User: What chemical problem does this site on the Lachnospiraceae DUF3848 domain-containing protein pose for a nanobody?

Target: MEEKIQSLYQKLRDISALYLIYRMQNNVEQVKKIIPEIQEFVLWFLDENRFGVEEELYQGMCQNIIVILDDILQAMEQEDIVLLHDAVAYGLMEYLQLFVEEEQEEGTDDNL

Starting nanobody: QVQLQESGGGLEQPGGSLRLSCATSGVTLSRYVTGWYRQAPGKQRELVATFLIMPGTLYADFVEGRFTISRDNAKNTVYLQMNGLRPEDTAVYYCHALKLNISKRTAIQYWGQGTQVTVSS

The two are predicted to dock like this:
């Protein structure tokens, strides 16, 4: 799962960069190709509270991710490239970043 | 290293207002799920409000409509605006920040020292 999350994040970052920096207007088409990977991530998070987060907070995070996925699907249905970019860049990508950060104490010994 | 420091607590009348602040240092707070918990004497710590990822905030059922969480990323500060205070809101309020480590399958959590809120009857 960790490698799949990294791969998904990179694909979304590339789609976002093509939209934002290179002014491409095909983000709906590009996101459609990776919807199965997005759905796999969401289902994996919803399956269980695997990080020991307090249950009320975990349920709130689950609802938040579901809303973000719904916004993505709605933007694709409406062909709304601006809404899709916002839901990807400021929603789903930020959630993926929440799961992927190294701790300082563990990395210190490995650098020697 | 994340450090959290609460301020803005105090004594208030029923129906009054307070604004809590949580100043952070060491890291960019916007990379964390951040929020507020409270603990009254003899009770368990309970969630009050959480600033989730856009477009999300979470409020405990008991505070919906009276409290508002917000965040100023430029100042690395999280706020809790508390209106319509009740004696039941008397507790120590703690700032909380959460990050998830997927490789270790653990939550990394930070807590402030707390600020006392007292609502007299």
């Amino acid at each position: 799962m960790e490698e799949k999350i990294q791969s998904l994040y990179q694909k979304l970052r590339d789609i976002s960069a093509l939209y934002l920096i290179y002014r491409m207007q095909n983000n709906v088409e590009q996101v459609k190709k990776i919807i199965p990977e997005i759905q796999e991530f969401v289902l994996w998070f919803l399956d269980e509270n695997r990080f020991g987060v307090e249950e009320e907070l975990y349920q709130g995070m689950c609802q938040n991710i579901i809303v973000i996925l719904d916004d993505i699907l709605q933007a694709m249905e409406q062909e709304d490239i601006v809404l899709l970019h916002d839901a990807v860049a400021y929603g789903l990508m930020e959630y993926l970043q929440l799961f992927v950060e190294e701790e300082q104490e563990e990395g210190t010994d490995d650098n020697l | 290293q994340v450090q959290l420091q609460e301020s803005g607590g105090g004594l208030e009348q029923p129906g009054g207002s307070l604004r809590l602040s949580c100043a952070t240092s060491g890291v960019t707070l916007s990379r964390y799920v951040t929020g507020w918990y409270r603990q009254a004497p003899g009770k368990q710590r309970e969630l009050v409000a959480t600033f989730l990822i856009m477009p999300g905030t979470l409020y405990a059922d008991f505070v919906e409509g009276r409290f508002t969480i917000s965040r100023d990323n430029a100042k690395n500060t999280v706020y809790l605006q508390m209106n319509g205070l009740r004696p039941e809101d008397t507790a120590v309020y703690y700032c909380h920040a959460l990050k998830l480590n997927i490789s270790k399958r653990t939550a990394i959590q930070y807590w402030g020292q707390g600020t006392q809120v007292t609502v007299s009857s």

Advisor: Its helices and loops mix hydrophobic side chains with glutamates, so a binder must cover greasy surface without stranding charges away from water. The structures and binding outcomes here are all computed, not measured. Numbering is sequential along each chain, not an antibody scheme.

User: Mutations are always in the binder. In CDR3, Leu98 packs on target Val53 and Met61, Ala107 hydrogen-bonds backbone to backbone with target Phe51, and Ile108 has no steady contact. Is L98I+A107I+I108H worth keeping?

Advisor: No, predicted binding declines sharply, with no reliable pose. The added branching may distort the loop.

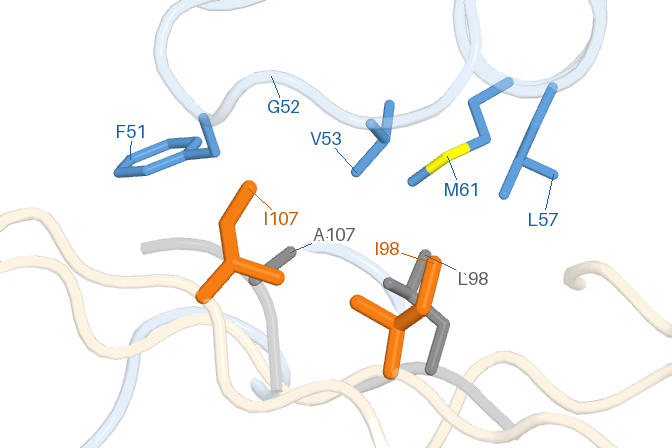
L98I and A107I near target Phe51, Val53 and Met61, with old side chains gray, new ones orange and target residues blue. Throughout, dashed lines are the polar contacts of just the one model drawn; the discussion ignores those that don't recur across predictions.

User: Ile102 packs on target Glu2, Ile5, Trp44, Phe51 and Phe99. Is I102Y+I108V predicted to bind better?

Advisor: No, far worse, without a trustworthy placement. Tyrosine may be too large for that cluster.

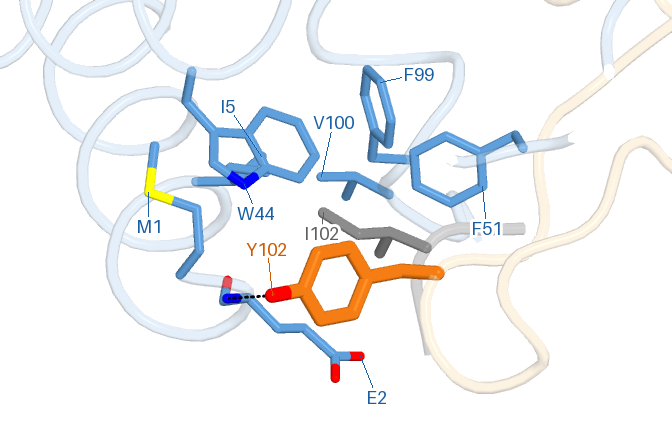
I102Y near target Ile5, Trp44 and Phe99.

User: Val33 in CDR1 rests on target Leu98, and Ser103 grazes target Glu2. Would V33G+S103D destabilise the complex?

Advisor: Yes, likely severely, and no clear pose emerges. Glycine removes a hydrophobic side chain, while aspartate could repel the glutamate.

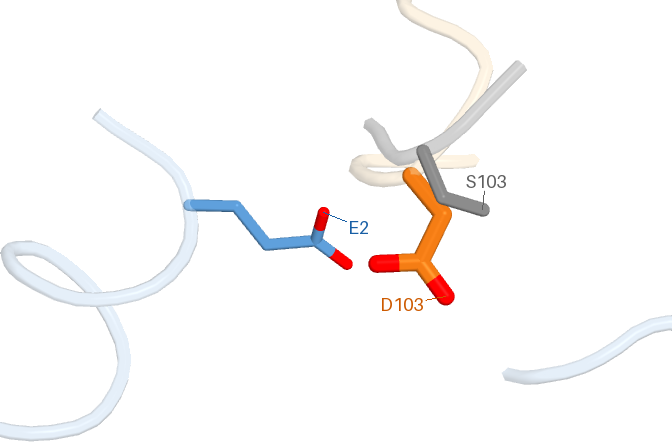
S103D beside target Glu2, with the variant overlaid on the earlier pose.

User: Arg31 brushes target Leu98. In CDR2, Leu52 packs on target Gly60 and Asn64, and Pro55 skims that helix. Leu100 packs on target Phe51 and Phe99 and bonds to target Leu98's backbone. Will R31K+L52N+P55L+L100V loosen binding?

Advisor: Yes, greatly, in a prediction with no settled pose. Polar asparagine and shorter valine may each sacrifice hydrophobic contact.

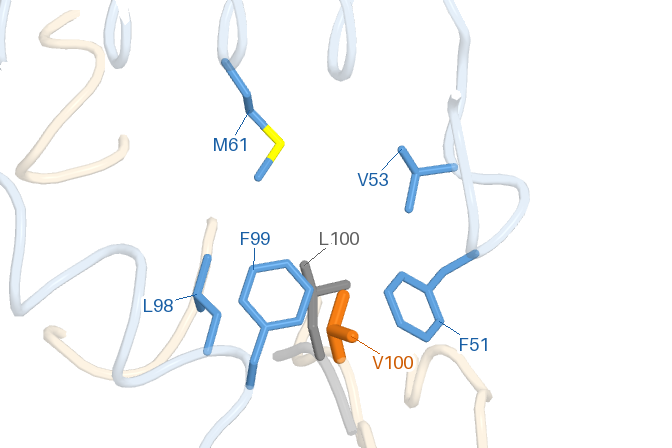
L100V near target Phe51 and Phe99.

User: Leu58 lies on target Leu57 and Gly60, and Asn101 grazes target Phe51 and Glu101. Evaluate L58V+L100I+N101D+S103A, which also alters the Leu100 and Ser103 contacts.

Advisor: Predicted affinity falls steeply, and the placement is uncertain. Aspartate near a glutamate is one suspect, and the reshaped hydrophobic side chains are another.

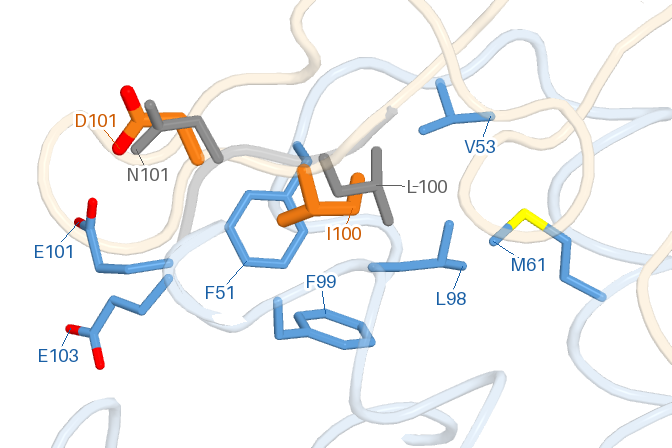
L100I and N101D near target Phe51, Phe99 and Glu101.

User: Lys99 lightly touches target Leu98 and Glu101, while Lys104 has no steady partner. Is my colleague right that K99H+K104H binds more poorly?

Advisor: Yes, predicted binding is far poorer, with no dependable pose. Those sparse contacts don't explain it, though losing positive charge near an acidic surface might.

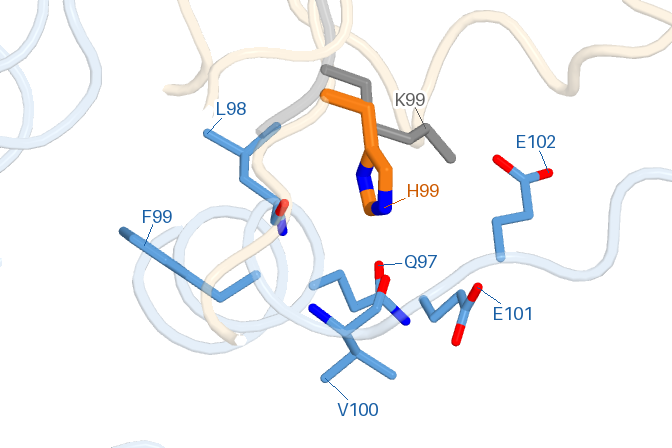
K99H near target Leu98 and Glu101.

User: Thr50 packs on target Leu57, and Gly56 skims target Asn64. Is T50M+G56L+L100T+N101G, which again changes the residues facing target Phe51, worth adopting?

Advisor: No, modelled binding drops sharply and the pose is unresolved. CDR2 may become crowded while CDR3 loses hydrophobic cover.

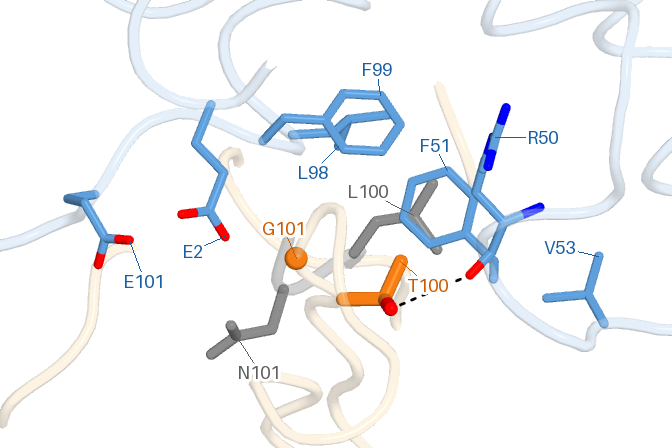
L100T and N101G near target Phe51, Phe99 and Glu101.

User: Arg105 grazes target Arg50 and Phe51. Is T50S+L52F+R105K, which also changes the residues on target Leu57, Gly60 and Asn64, a better binder?

Advisor: No, it is predicted to be comparable, so the starting design stays. Phe52 adds target Leu57 and Met61, and Lys105 keeps its light contacts, but Ser50 and Leu58 lose packing. Gains and losses may cancel.

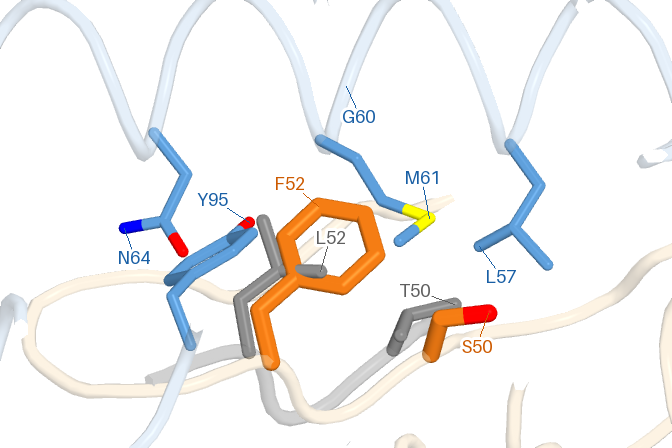
L52F and T50S near target Leu57, Met61 and Asn64.

User: Would L98I+L100S+R105V, changing the residues at target Val53, Phe99 and Arg50, destabilise the complex?

Advisor: Yes, likely badly, with no credible pose. Serine seems too small and polar to cover the target's phenylalanines.

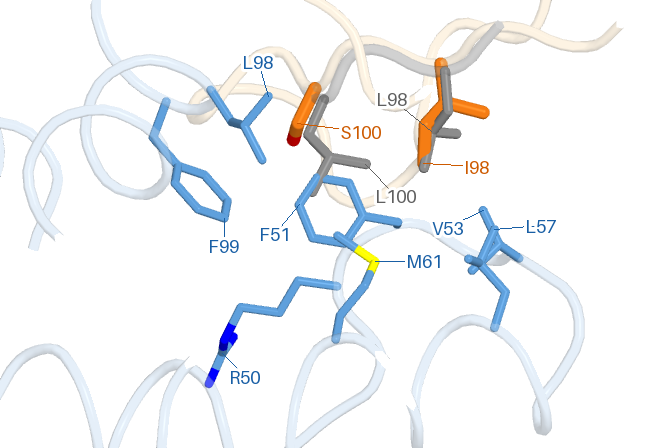
L100S and L98I near target Phe51, Val53 and Phe99.

User: Leu52 sits on target Gly60 and Asn64. Ile53 packs on target Gly91, Glu94 and Tyr95, and its backbone bonds to Asn64. Will the target be held less tightly after L52I+I53T?

Advisor: No, more tightly by prediction, making this the best design so far. Ile52 packs on target Met61, Asn64 and Tyr95, Thr53 hydrogen-bonds to Asn64, and binder Arg71 gains a salt bridge with target Glu94. A hydrophobic residue beside a small polar one may suit this mixed surface.

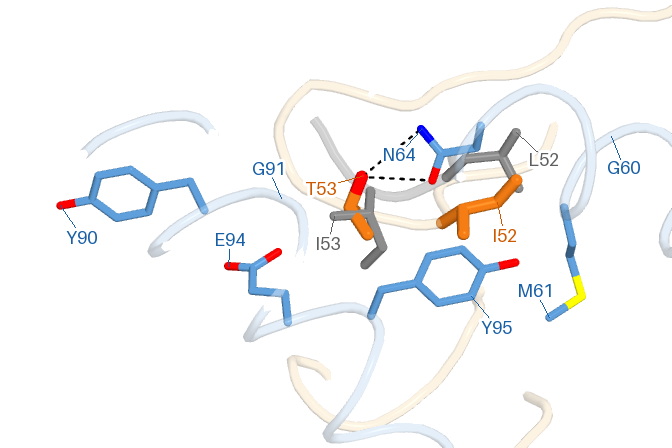
I53T and L52I near target Met61, Asn64 and Tyr95.

User: Building on that, evaluate G56S+L100W. Gly56 still skims target Asn64, and Leu100 covers target Phe51 and Phe99.

Advisor: Computed affinity decreases. Trp100 adds target Arg50, and Ser56 still only skims Asn64. However, Thr53 loses its hydrogen bond, and Met54 and Ile102 lose packing, so the large ring may shift the binder.

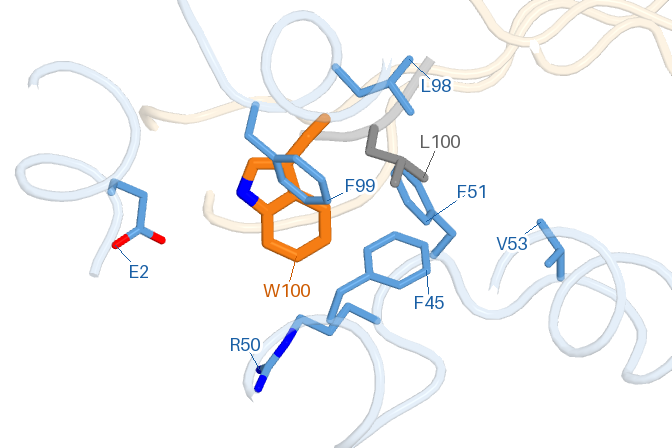
L100W near target Arg50, Phe51 and Phe99.

User: Arg31 now forms a salt bridge with target Glu105, Tyr32 brushes target Leu98, and Thr53 bonds to target Asn64. My colleague expects R31Y+Y32S+T53L to bind more poorly. Do you?

Advisor: Yes, far more poorly in a prediction that finds no convincing pose. Losing both a charge and a hydroxyl may be responsible.

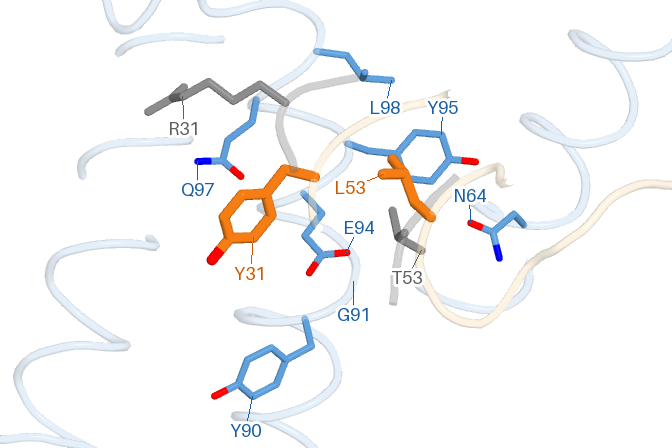
T53L and R31Y near target Asn64, Glu94 and Leu98.

User: Ile52 reaches target Tyr95, Met54 packs on target Tyr90 and bonds through its backbone to target Glu94, and Arg105 sits near the like-charged target Arg50. Is I52L+M54E+R105L worth keeping?

Advisor: No, predicted binding declines. Leu105 gains packing on target Phe51, but Leu52 loses Tyr95 and Glu54 makes only slight contact, perhaps repelled by Glu94.

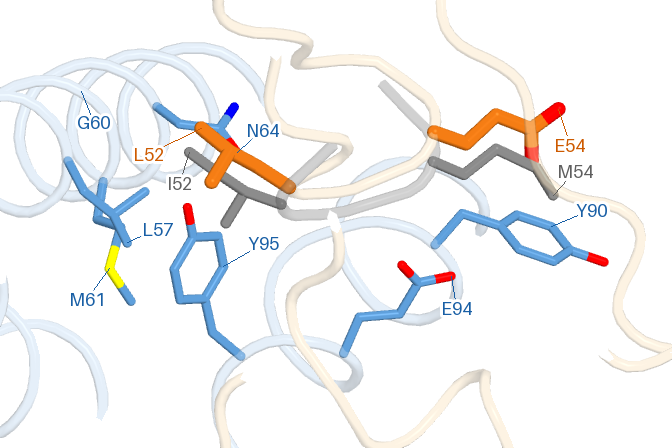
I52L and M54E near target Tyr90, Glu94 and Tyr95.

User: Leu98 packs on target Val53, while Leu100 and Ile102 share target Phe51 and Phe99. Is L98E+L100F+I102L predicted to bind better?

Advisor: No, worse. Phe100 and Leu102 spread over more hydrophobic surface, but Glu98 hardly touches Val53, and the backbone bonds from positions 100 and 107 disappear. A charge beside that greasy patch may outweigh the extra packing.

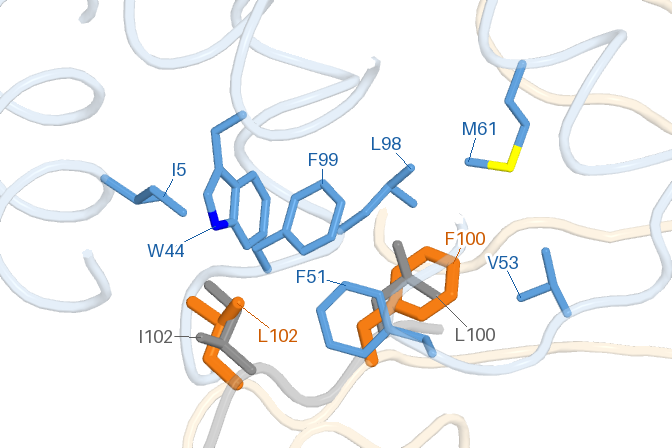
L100F and I102L near target Trp44, Phe51 and Phe99.

User: Val33 packs on target Met61 and Leu98, Ile52 on target Met61, Asn64 and Tyr95, and Ile102 on target Glu2, Phe51 and Phe99. Asn101 grazes target Glu101. Would V33I+I52V+N101T+I102A destabilise the complex?

Advisor: No, it is likely stabilised, and this becomes the best design so far. Ile33 adds target Leu57, Val52 loses Asn64, Thr101 stays peripheral, and Ala102 packs on Glu2 and target Trp44. Thr28 and Arg31 gain hydrogen bonds to target Glu102 and Glu101, although Tyr37 and Leu100 lose theirs. A smaller CDR3 tip may let the binder reseat, but no mutation is tested alone.

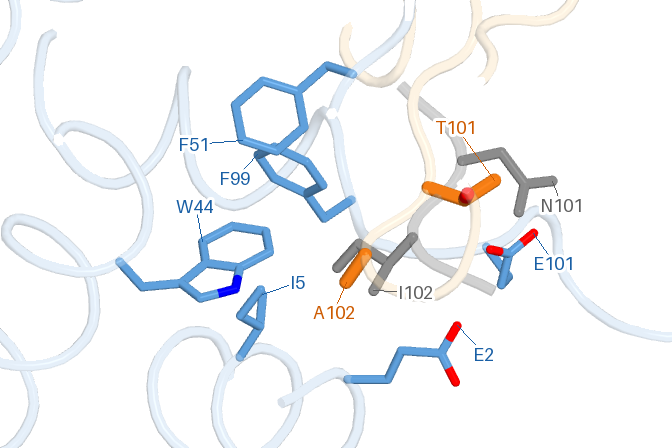
I102A and N101T near target Glu2, Trp44 and Glu101.

User: In that design, Leu58 packs on target Glu56 and Leu57, and Leu98 grazes target Val53. Arg105 forms a salt bridge with target Glu48 and a backbone bond with target Gly52. Will L58W+L98I+R105Y loosen binding?

Advisor: Yes, predicted binding is much looser. Trp58 only brushes Glu56, and Ile98 gains nothing. Tyr105 hydrogen-bonds to Glu48 but loses the salt bridge and backbone bond. Poor ring fit and lost charge may both matter.

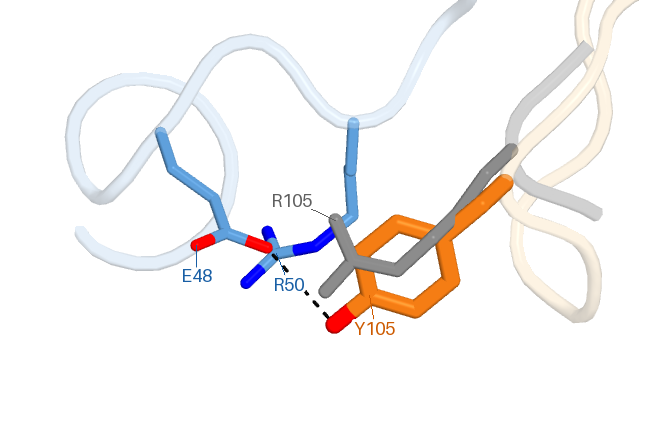
R105Y near target Glu48 and Arg50.

User: Val52 packs on target Met61 and Tyr95, Pro55 skims target Asn64, and Thr101 grazes target Glu101. Evaluate V52I+P55S+T101N.

Advisor: Predicted affinity increases, so it becomes the best design so far. Ile52 covers target Gly60, Met61 and Asn64, Ser55 hydrogen-bonds to Asn64, and Asn101 to Glu101. Tyr37 regains its bond to target Glu54, though Ser30 loses one to target Gln97. Turning glancing contacts into hydrogen bonds plausibly helps.

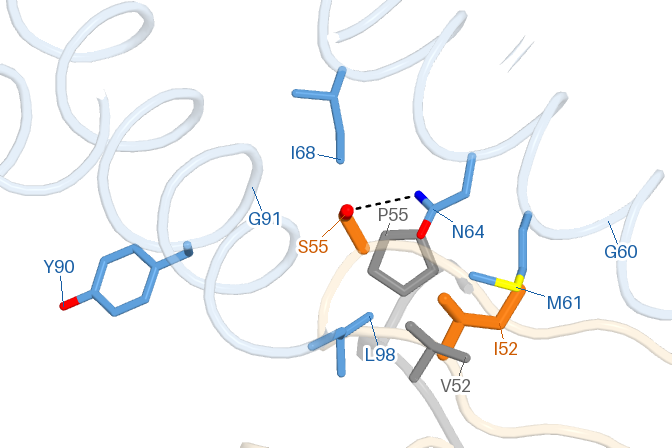
V52I and P55S near target Gly60, Met61 and Asn64.

User: Leu58 now packs on target Glu56 and Gly60, and Ser103 hydrogen-bonds to target Glu2. Does L58F+S103K bind more poorly, as my colleague thinks?

Advisor: Yes, predicted binding is far poorer. Phe58 keeps the same partners, but Lys103 loses the hydrogen bond, and CDR1 trades hydrogen bonds for a salt bridge with target Glu102. Serine's short reach may matter more than an opposite charge.

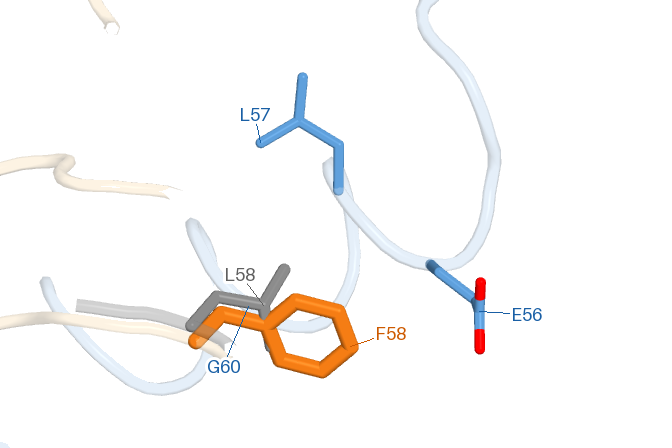
L58F near target Glu56 and Gly60.

User: Met54 packs on target Glu94 and bonds to it through the backbone. Is M54E+L58F+S103K, repeating those changes at target Glu56 and Glu2, worth adopting?

Advisor: No, predicted binding falls far below the best design so far, with no reliable pose. Glu54 may add repulsion to an already unfavorable pair.

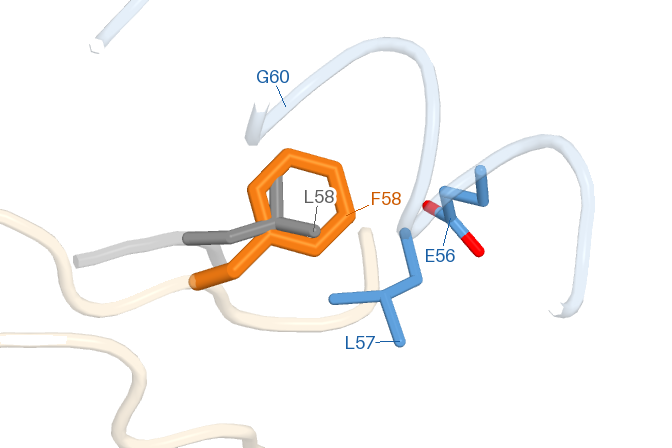
L58F near target Glu56, Leu57 and Gly60.

User: Which design is best overall, and what does this target want?

Advisor: The best carries V33I+L52I+I53T+P55S+I102A. It is predicted to bind far better than the start, with moderate confidence in its interface.

Final design: QVQLQESGGGLEQPGGSLRLSCATSGVTLSRYITGWYRQAPGKQRELVATFITMSGTLYADFVEGRFTISRDNAKNTVYLQMNGLRPEDTAVYYCHALKLNASKRTAIQYWGQGTQVTVSS

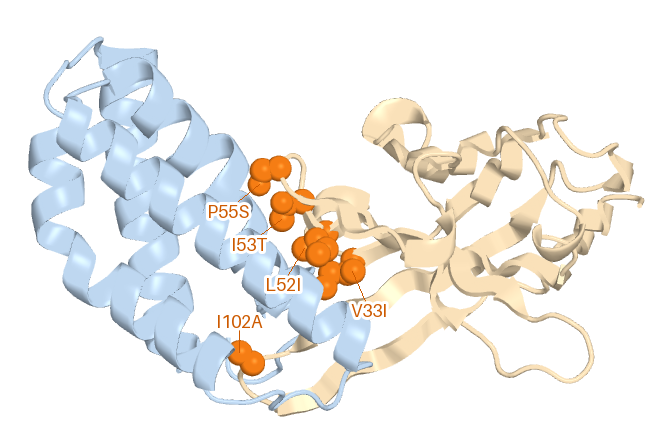
The final complex, target pale blue and binder pale orange, with side chains that differ from the start as orange spheres.

The predictions favor medium-sized aliphatic side chains: Ile33 and Ile52 on target Met61, Leu58 against target Glu56 and Gly60, and Leu100 over target Phe51 and Phe99. Alanine suffices at binder position 102. Around these, they favor compact hydrogen-bonding residues: Thr53 and Ser55 for target Asn64, Asn101 for target Glu101, and Ser103 for target Glu2. Binder Arg31 and Lys99 bond to the target backbone around Val100, and framework Tyr37 bonds to target Glu54.

They disfavor new acidic residues, aromatic rings at binder position 58, and replacing the binder's Leu98, Leu100 or Ser103. Because every variant combines mutations, these preferences remain inferences.